# Side-chain changes in a nanobody against nucleoside 2-deoxyribosyltransferase

The target is nucleoside 2-deoxyribosyltransferase from *Coccomyxa viridis*.

Target sequence: MQPHIYLAGPTCFLGNARELYDDLKARCLTLGMVALSPCDSCVTDDGSAADAQSIRSRNLDMIKQCDAVLADLRPFRGPSADCGTVYECGYASALNKPVIAYYVWQDITYRDKVLAGISQDGAAIENFGLFDNVMLAAGLDSTHETPEDAVQALATRFNTISVPQHE

Starting nanobody, numbered sequentially along the chain: QVQLVESGGGLVQAGGSLRLSCVVSGSISSNYIVGWYRQAPGKQRELVAAIDSEGNANYVDSVKGRFTISKDNAKKTVYLQMNSLKPEDTADYFCNLSEYGDYYSSVWGQGTQVTVSS

A model of the two together, with the target as the first chain:
């Protein structure tokens, strides 16, 4: 059976969301994995939008049915990853499912990102050398700068990568 | 500058077969993926099959065993052989070329209609 991968991230908020999801699904499929995106079941037959609670329930059910989460953890509207994505990563971790992240740059710490945007809020800033808050960053199975590397890491984990064929 | 032209669509009875072609013009990087997608009326576009530059090919569950994606590097053509067609396969079929050279690029064809009658 092909592994099923849940695509987590702020992608659905982007103007080119469909194209980005199509690309990730194609990347996964060529490596023997079937990717699912949050948008796969957002629209009813008459084209109306689902309500927020229905969207949440379907996304959590999709994570339950998937074998892993592929998460876009770039800073989104601040120094941290998208909070909805972080929630989904935590949910998957609780289910003992691998969470592999991309758009993570290991040389840019959470502290670096906070100081670049906030100079005087008076709160202490965690300084573990991690790219994001400890509850997210310390629980990931691996992190990568690009989605291609993250997809390859998933394929390696599931042993779906085959010997390259000559053309 | 890369262009895709699909062909091979048409009307077919359930249980029949069609072969779609996606001809690629222009220069192609050594690292690419071609995907066949379909979109039925009132539905979202969905990926059905993909093949990479190394020839690795895979299918979503709904078409596995019935559809075969292949490529001919000399003709710069990617094929989708569709067998045992069902009315639910009725859709506009599109090919997409995604290239991962010095920069990412993605190009779509204009599509070809497949109609499967009962």
């Amino acid at each position: 059976m092909q592994p099923h991968i849940y695509l987590a991230g702020p992608t659905c908020f982007l103007g080119n969301a469909r194209e980005l999801y199509d690309d990730l699904k194609a990347r996964c499929l060529t490596l023997g994995m079937v990717a699912l995106s949050p948008c796969d079941s957002c629209v009813t037959d008459d084209g109306s939008a689902a309500d927020a609670q229905s969207i949440r329930s379907r996304n959590l059910d999709m994570i339950k049915q998937c074998d892993a989460v592929l998460a876009d953890l770039r800073p989104f509207r601040g120094p941290s990853a998208d909070c909805g994505t972080v929630y989904e990563c935590g949910y998957a971790s609780a289910l003992n499912k691998p969470v592999i992240a991309y758009y993570v740059w290991q040389d840019i710490t959470y502290r670096d990102k906070v100081l670049a945007g906030i100079s005087q809020d008076g709160a202490a800033i965690e300084n573990f050398g991690l790219f994001d808050n400890v509850m997210l960053a310390a629980g990931l199975d691996s992190t990568h700068e690009t989605p291609e590397d993250a997809v390859q890491a998933l394929a390696t984990r599931f042993n779906t990568i085959s010997v390259p064929q000559h053309e | 500058q890369v262009q895709l032209v699909e062909s091979g669509g048409g009307l077919v009875q359930a249980g029949g077969s069609l072969r779609l072609s996606c001809v690629v013009s222009g220069s192609i990087s050594s690292n690419y993926i071609v995907g066949w997608y379909r979109q039925a009326p009132g539905k979202q576009r969905e990926l059905v099959a993909a093949i990479d530059s190394e020839g690795n090919a895979n299918y979503v569950d709904s078409v596995k065993g019935r559809f075969t994606i292949s490529k001919d590097n000399a003709k710069k053509t990617v094929y989708l052989q569709m067998n045992s067609l069902k009315p639910e396969d009725t859709a506009d079929y599109f090919c997409n070329l995604s290239e991962y050279g010095d920069y990412y690029s993605s190009v779509w064809g204009q599509g070809t209609q497949v109609t499967v009658s009962s």

All structures and binding outcomes described here come from computation, not measurement.

## The CDR loops around target Arg27 and Leu29

The first trial, Y59P/Y100R, is predicted to stabilize the complex greatly and becomes the running best. In CDR3, Tyr100 hydrogen-bonds to target Asp23; Arg100 makes this a salt bridge and also reaches target Glu148 and Tyr103. Its positive charge plausibly suits the two acids well enough to offset the nearby target Arg27. Binder position 59 only grazes the target before and after, but the two contributions cannot be separated.

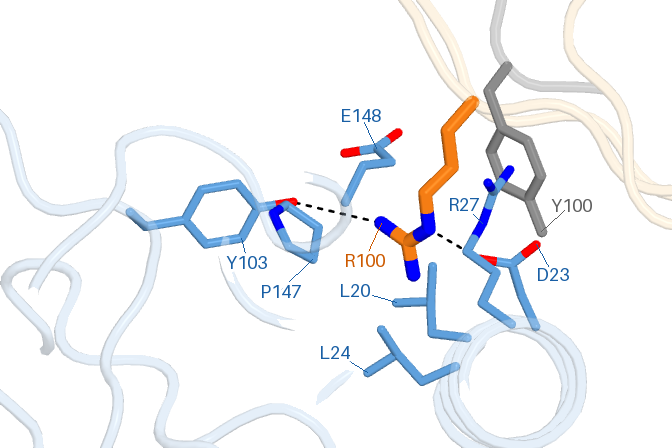
Y100R near target Asp23, Arg27, Tyr103 and Glu148, with the old binder laid onto the new pose (old side chain gray, new orange, target blue). Here and below, any dashes link polar atoms that lie close in one sampled model; the text counts only contacts that most of the models share.

I33V, in CDR1, is predicted to stabilize the complex further and is carried forward. Valine keeps isoleucine's contacts with target Ala26 and Arg27, while binder Asn31 gains a hydrogen bond to target Glu148. The shorter side chain may let the loop settle against the helix.

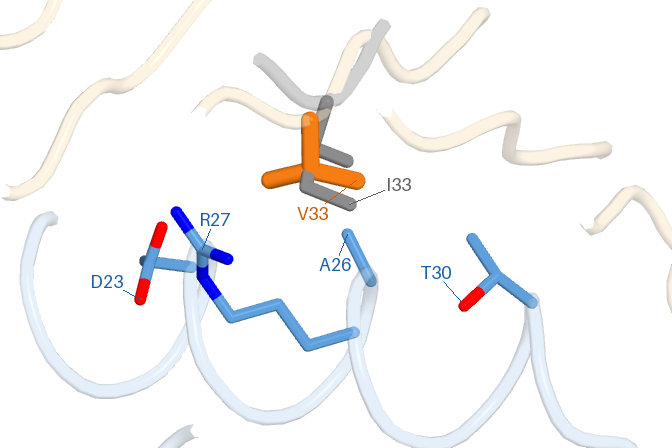
I33V beside target Ala26, Arg27 and Thr30.

For A50F/N58I, the prediction is strong destabilization. In the running best, binder Ala50 rests on target Ala26 and Leu29, and binder Asn58 hydrogen-bonds to the target backbone at Leu29 and Thr30. The variant cannot be placed reliably, but phenylalanine may crowd the helix, and branched isoleucine may fit poorly at its end.

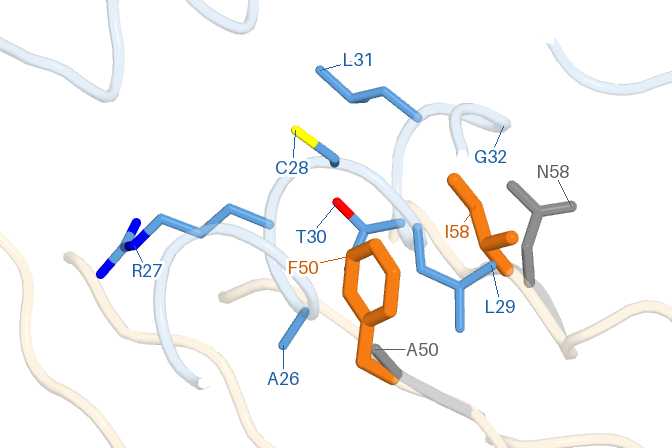
A50F/N58I laid onto the earlier pose, near target Ala26, Leu29 and Thr30.

A57I/R100K is also predicted to destabilize the complex greatly, and yields no dependable structure. Lysine keeps the charge but lacks the flat guanidinium group of binder Arg100, which engages target Asp23 and Tyr103. That loss is a plausible cause, although added bulk at the binder's peripheral position 57 could contribute.

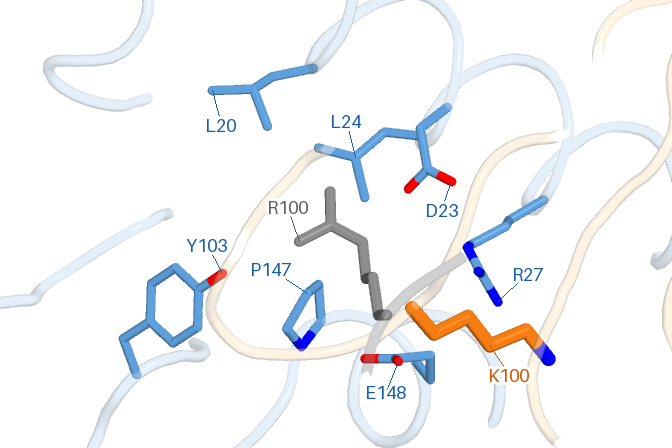
R100K laid onto the earlier pose, among target Asp23, Arg27, Tyr103 and Glu148.

## CDR2 and the end of the target helix

N58V alone is predicted to destabilize the complex severely, leaving its geometry uncertain. Valine's side chain cannot reproduce asparagine's hydrogen bonds to the target backbone at Leu29 and Thr30. It probably also presses a branched, nonpolar group against polar atoms that need a partner or water.

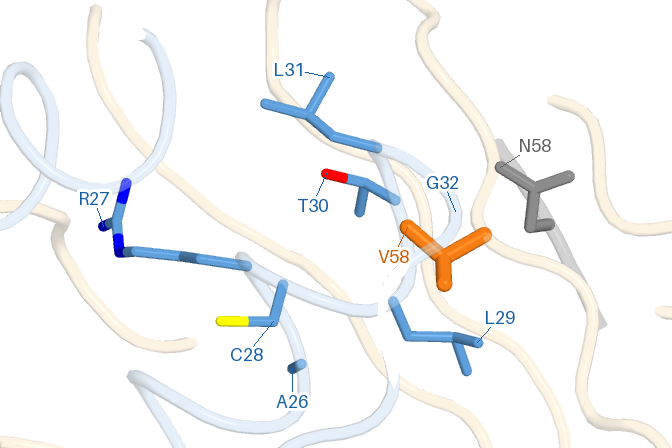
N58V laid onto the earlier pose, beside target Leu29 and Thr30.

With N56M/N58M, a large destabilization is again predicted. The two binder asparagines ordinarily cover target Leu29 to Leu31, whereas the methionines merely brush target Gly78 and Pro75 in a shifted pose. Binder Ser98 also loses its hydrogen bond to target Asp23, so the disruption extends beyond CDR2.

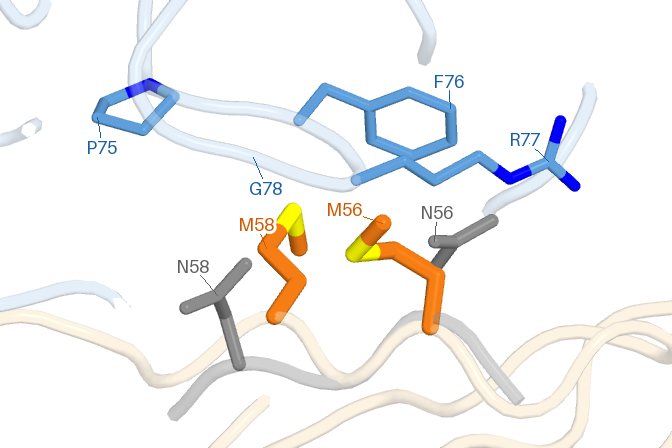
N56M/N58M near target Pro75 and Gly78, with the old binder laid onto the new pose.

P59I/S98I is predicted to destabilize the complex. Binder Ile59 gains a backbone hydrogen bond to target Gln2, but binder Ile98 offers only nonpolar contact to target Asp22 and Asp23, where serine hydrogen-bonds to the latter. Binder Asn58 loses its bonds to the target backbone too. These polar losses may outweigh the gains.

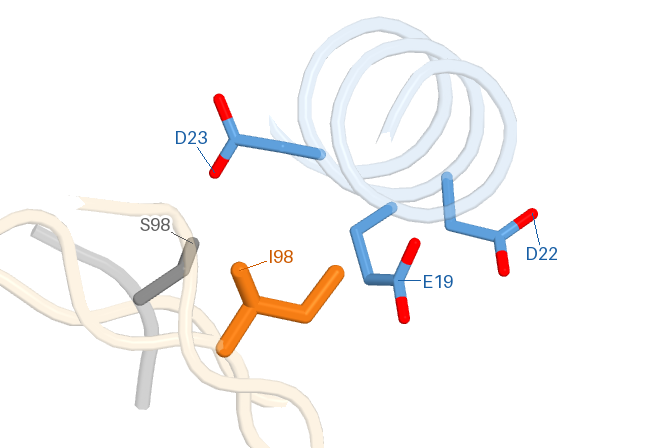
S98I beside target Glu19, Asp22 and Asp23.

The single change A57Y is likewise expected to destabilize the complex. Either residue only skims target Thr30, yet in the variant binder Arg100 loses its salt bridge to target Asp23. That loss may account for the result, although the local contacts do not explain how it arises.

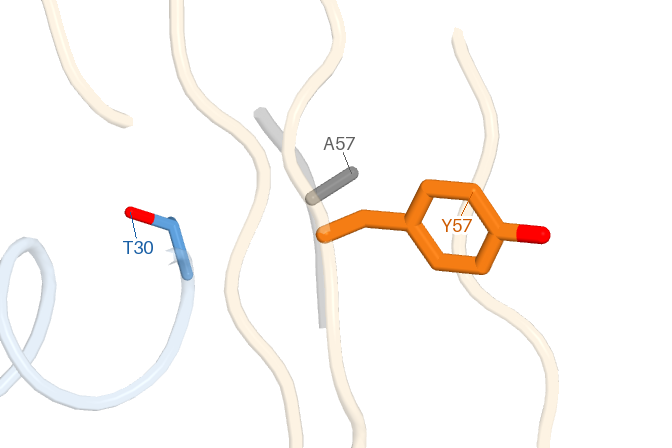
A57Y beside target Thr30.

## CDR3 and CDR2 along the helix face

D52N/S106N is predicted to destabilize the complex greatly. In the running best, binder Asp52 hydrogen-bonds to target Thr30, and binder Ser106 lies at the fringe near target Glu19. The variant docks differently, with its Asn106 against target Trp105 and Ile108. Either change could be responsible.

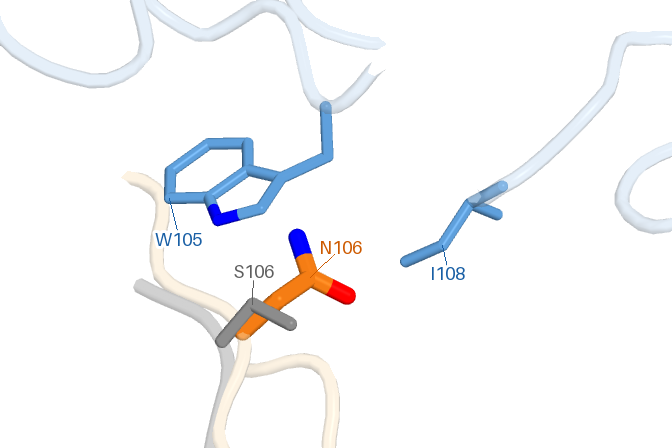
S106N near target Trp105 and Ile108, with the old binder laid onto the new pose.

D102E/Y104F brings a predicted stabilization, and both changes enter the running best. Binder Phe104 gives up tyrosine's hydrogen bond to the backbone of target Glu19 but still lies against target Glu19, Leu20 and Asp23, suggesting that the ring matters more than the hydroxyl. Binder Asn31 gains a backbone hydrogen bond to target Arg27. Neither acid at binder position 102 makes a lasting contact, though an indirect effect remains possible.

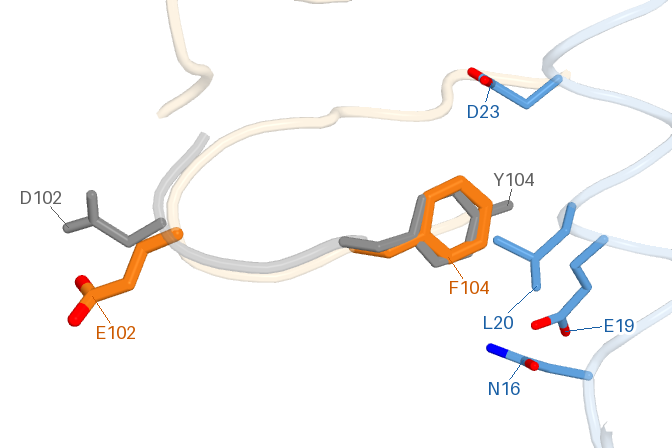
D102E/Y104F with target Asn16, Glu19, Leu20 and Asp23.

N58G/P59K leaves predicted stability essentially unchanged and is not retained. Glycine forfeits the hydrogen bonds of binder Asn58, while the backbone of binder Lys59 bonds to target Gln2. Asparagine is therefore dispensable in this pairing, perhaps because glycine adds no awkward bulk or because the new bond compensates.

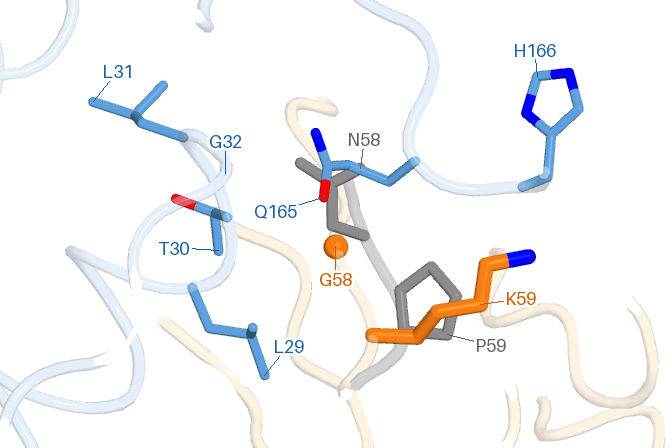
N58G/P59K near target Leu29, Thr30 and Gly32.

The next trial, N56Y/S98P, is predicted to destabilize the complex strongly. Binder Tyr56 keeps contact with target Thr30 and Leu31 and extends to target Ile161, Ser162 and Pro164. However, proline removes the hydrogen bond from binder Ser98 to target Asp23, and binder Asp52 and Arg100 lose theirs to target Thr30 and Tyr103, respectively. Extra surface apparently cannot replace these bonds.

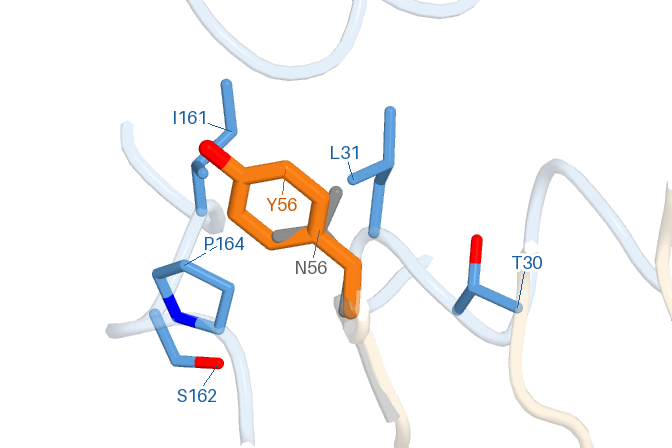
N56Y among target Thr30, Leu31, Ile161, Ser162 and Pro164.

A large destabilization is predicted for I51V/F104N, with no trustworthy binding geometry. Binder Ile51 hardly meets the target, whereas binder Phe104 covers target Leu20 and its neighbors. Replacing that ring with a small polar amide is the likelier cause, though it is not tested alone.

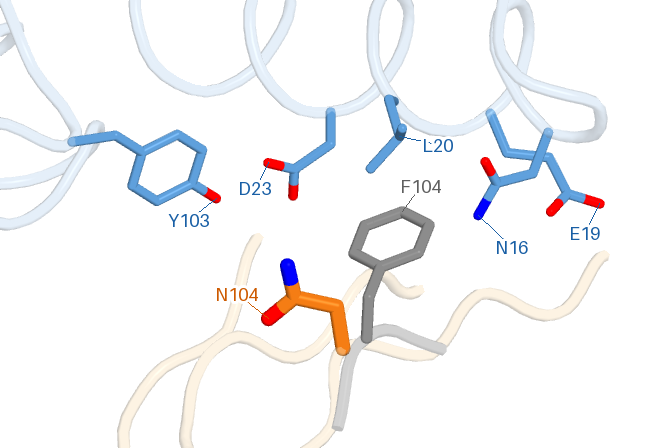
F104N laid onto the earlier pose, near target Glu19, Leu20 and Asp23.

## The contacts around target Leu29 to Leu31

N56L/P59M is predicted neither to stabilize nor to destabilize the complex appreciably, so the running best stands. Binder Leu56 touches target Thr30 and Leu31 as asparagine does. New backbone hydrogen bonds from binder Met59 and Asp61 to target Gln2 may balance the bonds that binder Asp52 and Asn58 lose to target Thr30 and Leu29.

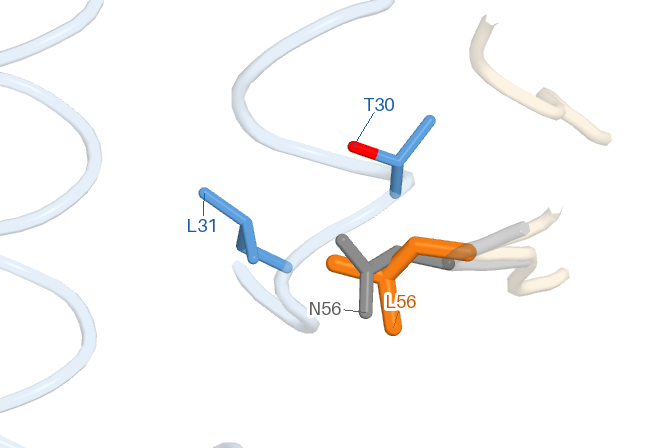
N56L beside target Thr30 and Leu31.

N58V/S98N is predicted to destabilize the complex severely, and no reliable pose emerges. It replaces binder side chains that hydrogen-bond to the target backbone at Leu29 and Thr30 and to target Asp23. Because N58V is already damaging alone, little can be inferred about binder Asn98.

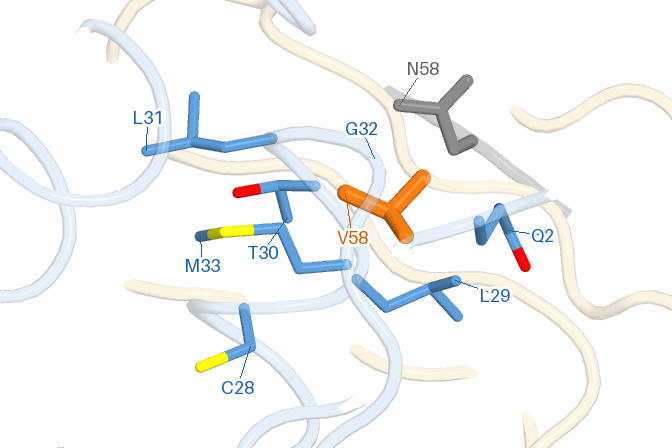
N58V laid onto the earlier pose, near target Gln2, Leu29 and Thr30.

For N31V/N58Q, the predicted destabilization is large and the structure unresolved. Valine cannot supply the side-chain hydrogen bonds from binder Asn31 to target Arg27 and Glu148. Glutamine preserves the amide of binder Asn58 but may be too long to meet the target backbone. Neither effect is isolated.

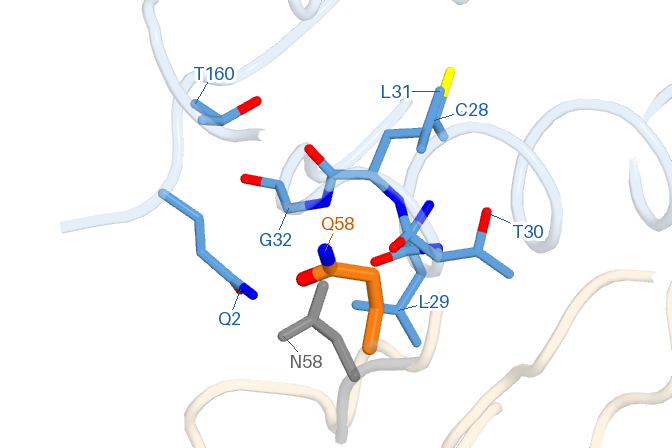
N58Q laid onto the earlier pose, near target Leu29, Thr30 and Gly32.

## The interface as a whole

The best design overall carries I33V/Y59P/Y100R/D102E/Y104F, which together are predicted to stabilize the complex greatly relative to the start.

Final sequence: QVQLVESGGGLVQAGGSLRLSCVVSGSISSNYVVGWYRQAPGKQRELVAAIDSEGNANPVDSVKGRFTISKDNAKKTVYLQMNSLKPEDTADYFCNLSERGEYFSSVWGQGTQVTVSS

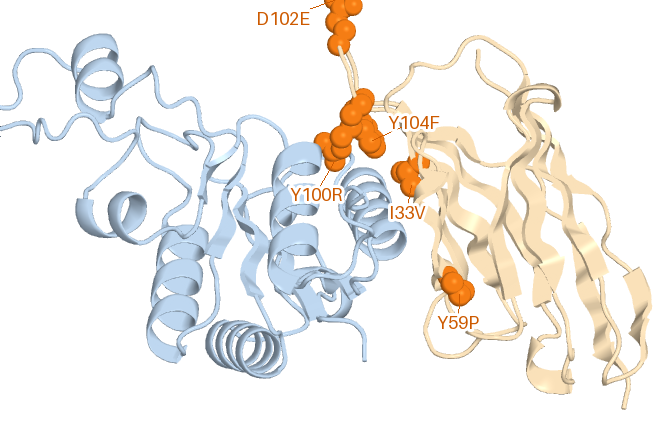
The final complex, with the target pale blue, the binder pale orange and side chains that differ from the start as orange spheres.

The predictions favor a binder that follows the target helix from Glu19 to Leu31. At its acidic end, they favor binder Arg100 and the small hydroxyl of Ser98, both directed at target Asp23, with a phenylalanine ring at binder position 104 over target Leu20. In the middle, compact binder Val33 and Ala50 suit target Ala26, while binder Asn31 links target Arg27 and Glu148. At the far end, the short polar side chains of binder Asp52 and Asn58 engage target Thr30 and the adjoining backbone.

The predictions disfavor valine at binder position 58 and tyrosine at 57. With less certainty, because the changes come in pairs, they also disfavor longer residues at 58, nonpolar residues at 98, lysine at 100 and loss of the ring at 104. Binder positions 56 and 59 accept some variation, but added peripheral contact brings no predicted benefit when hydrogen bonds along the helix are lost.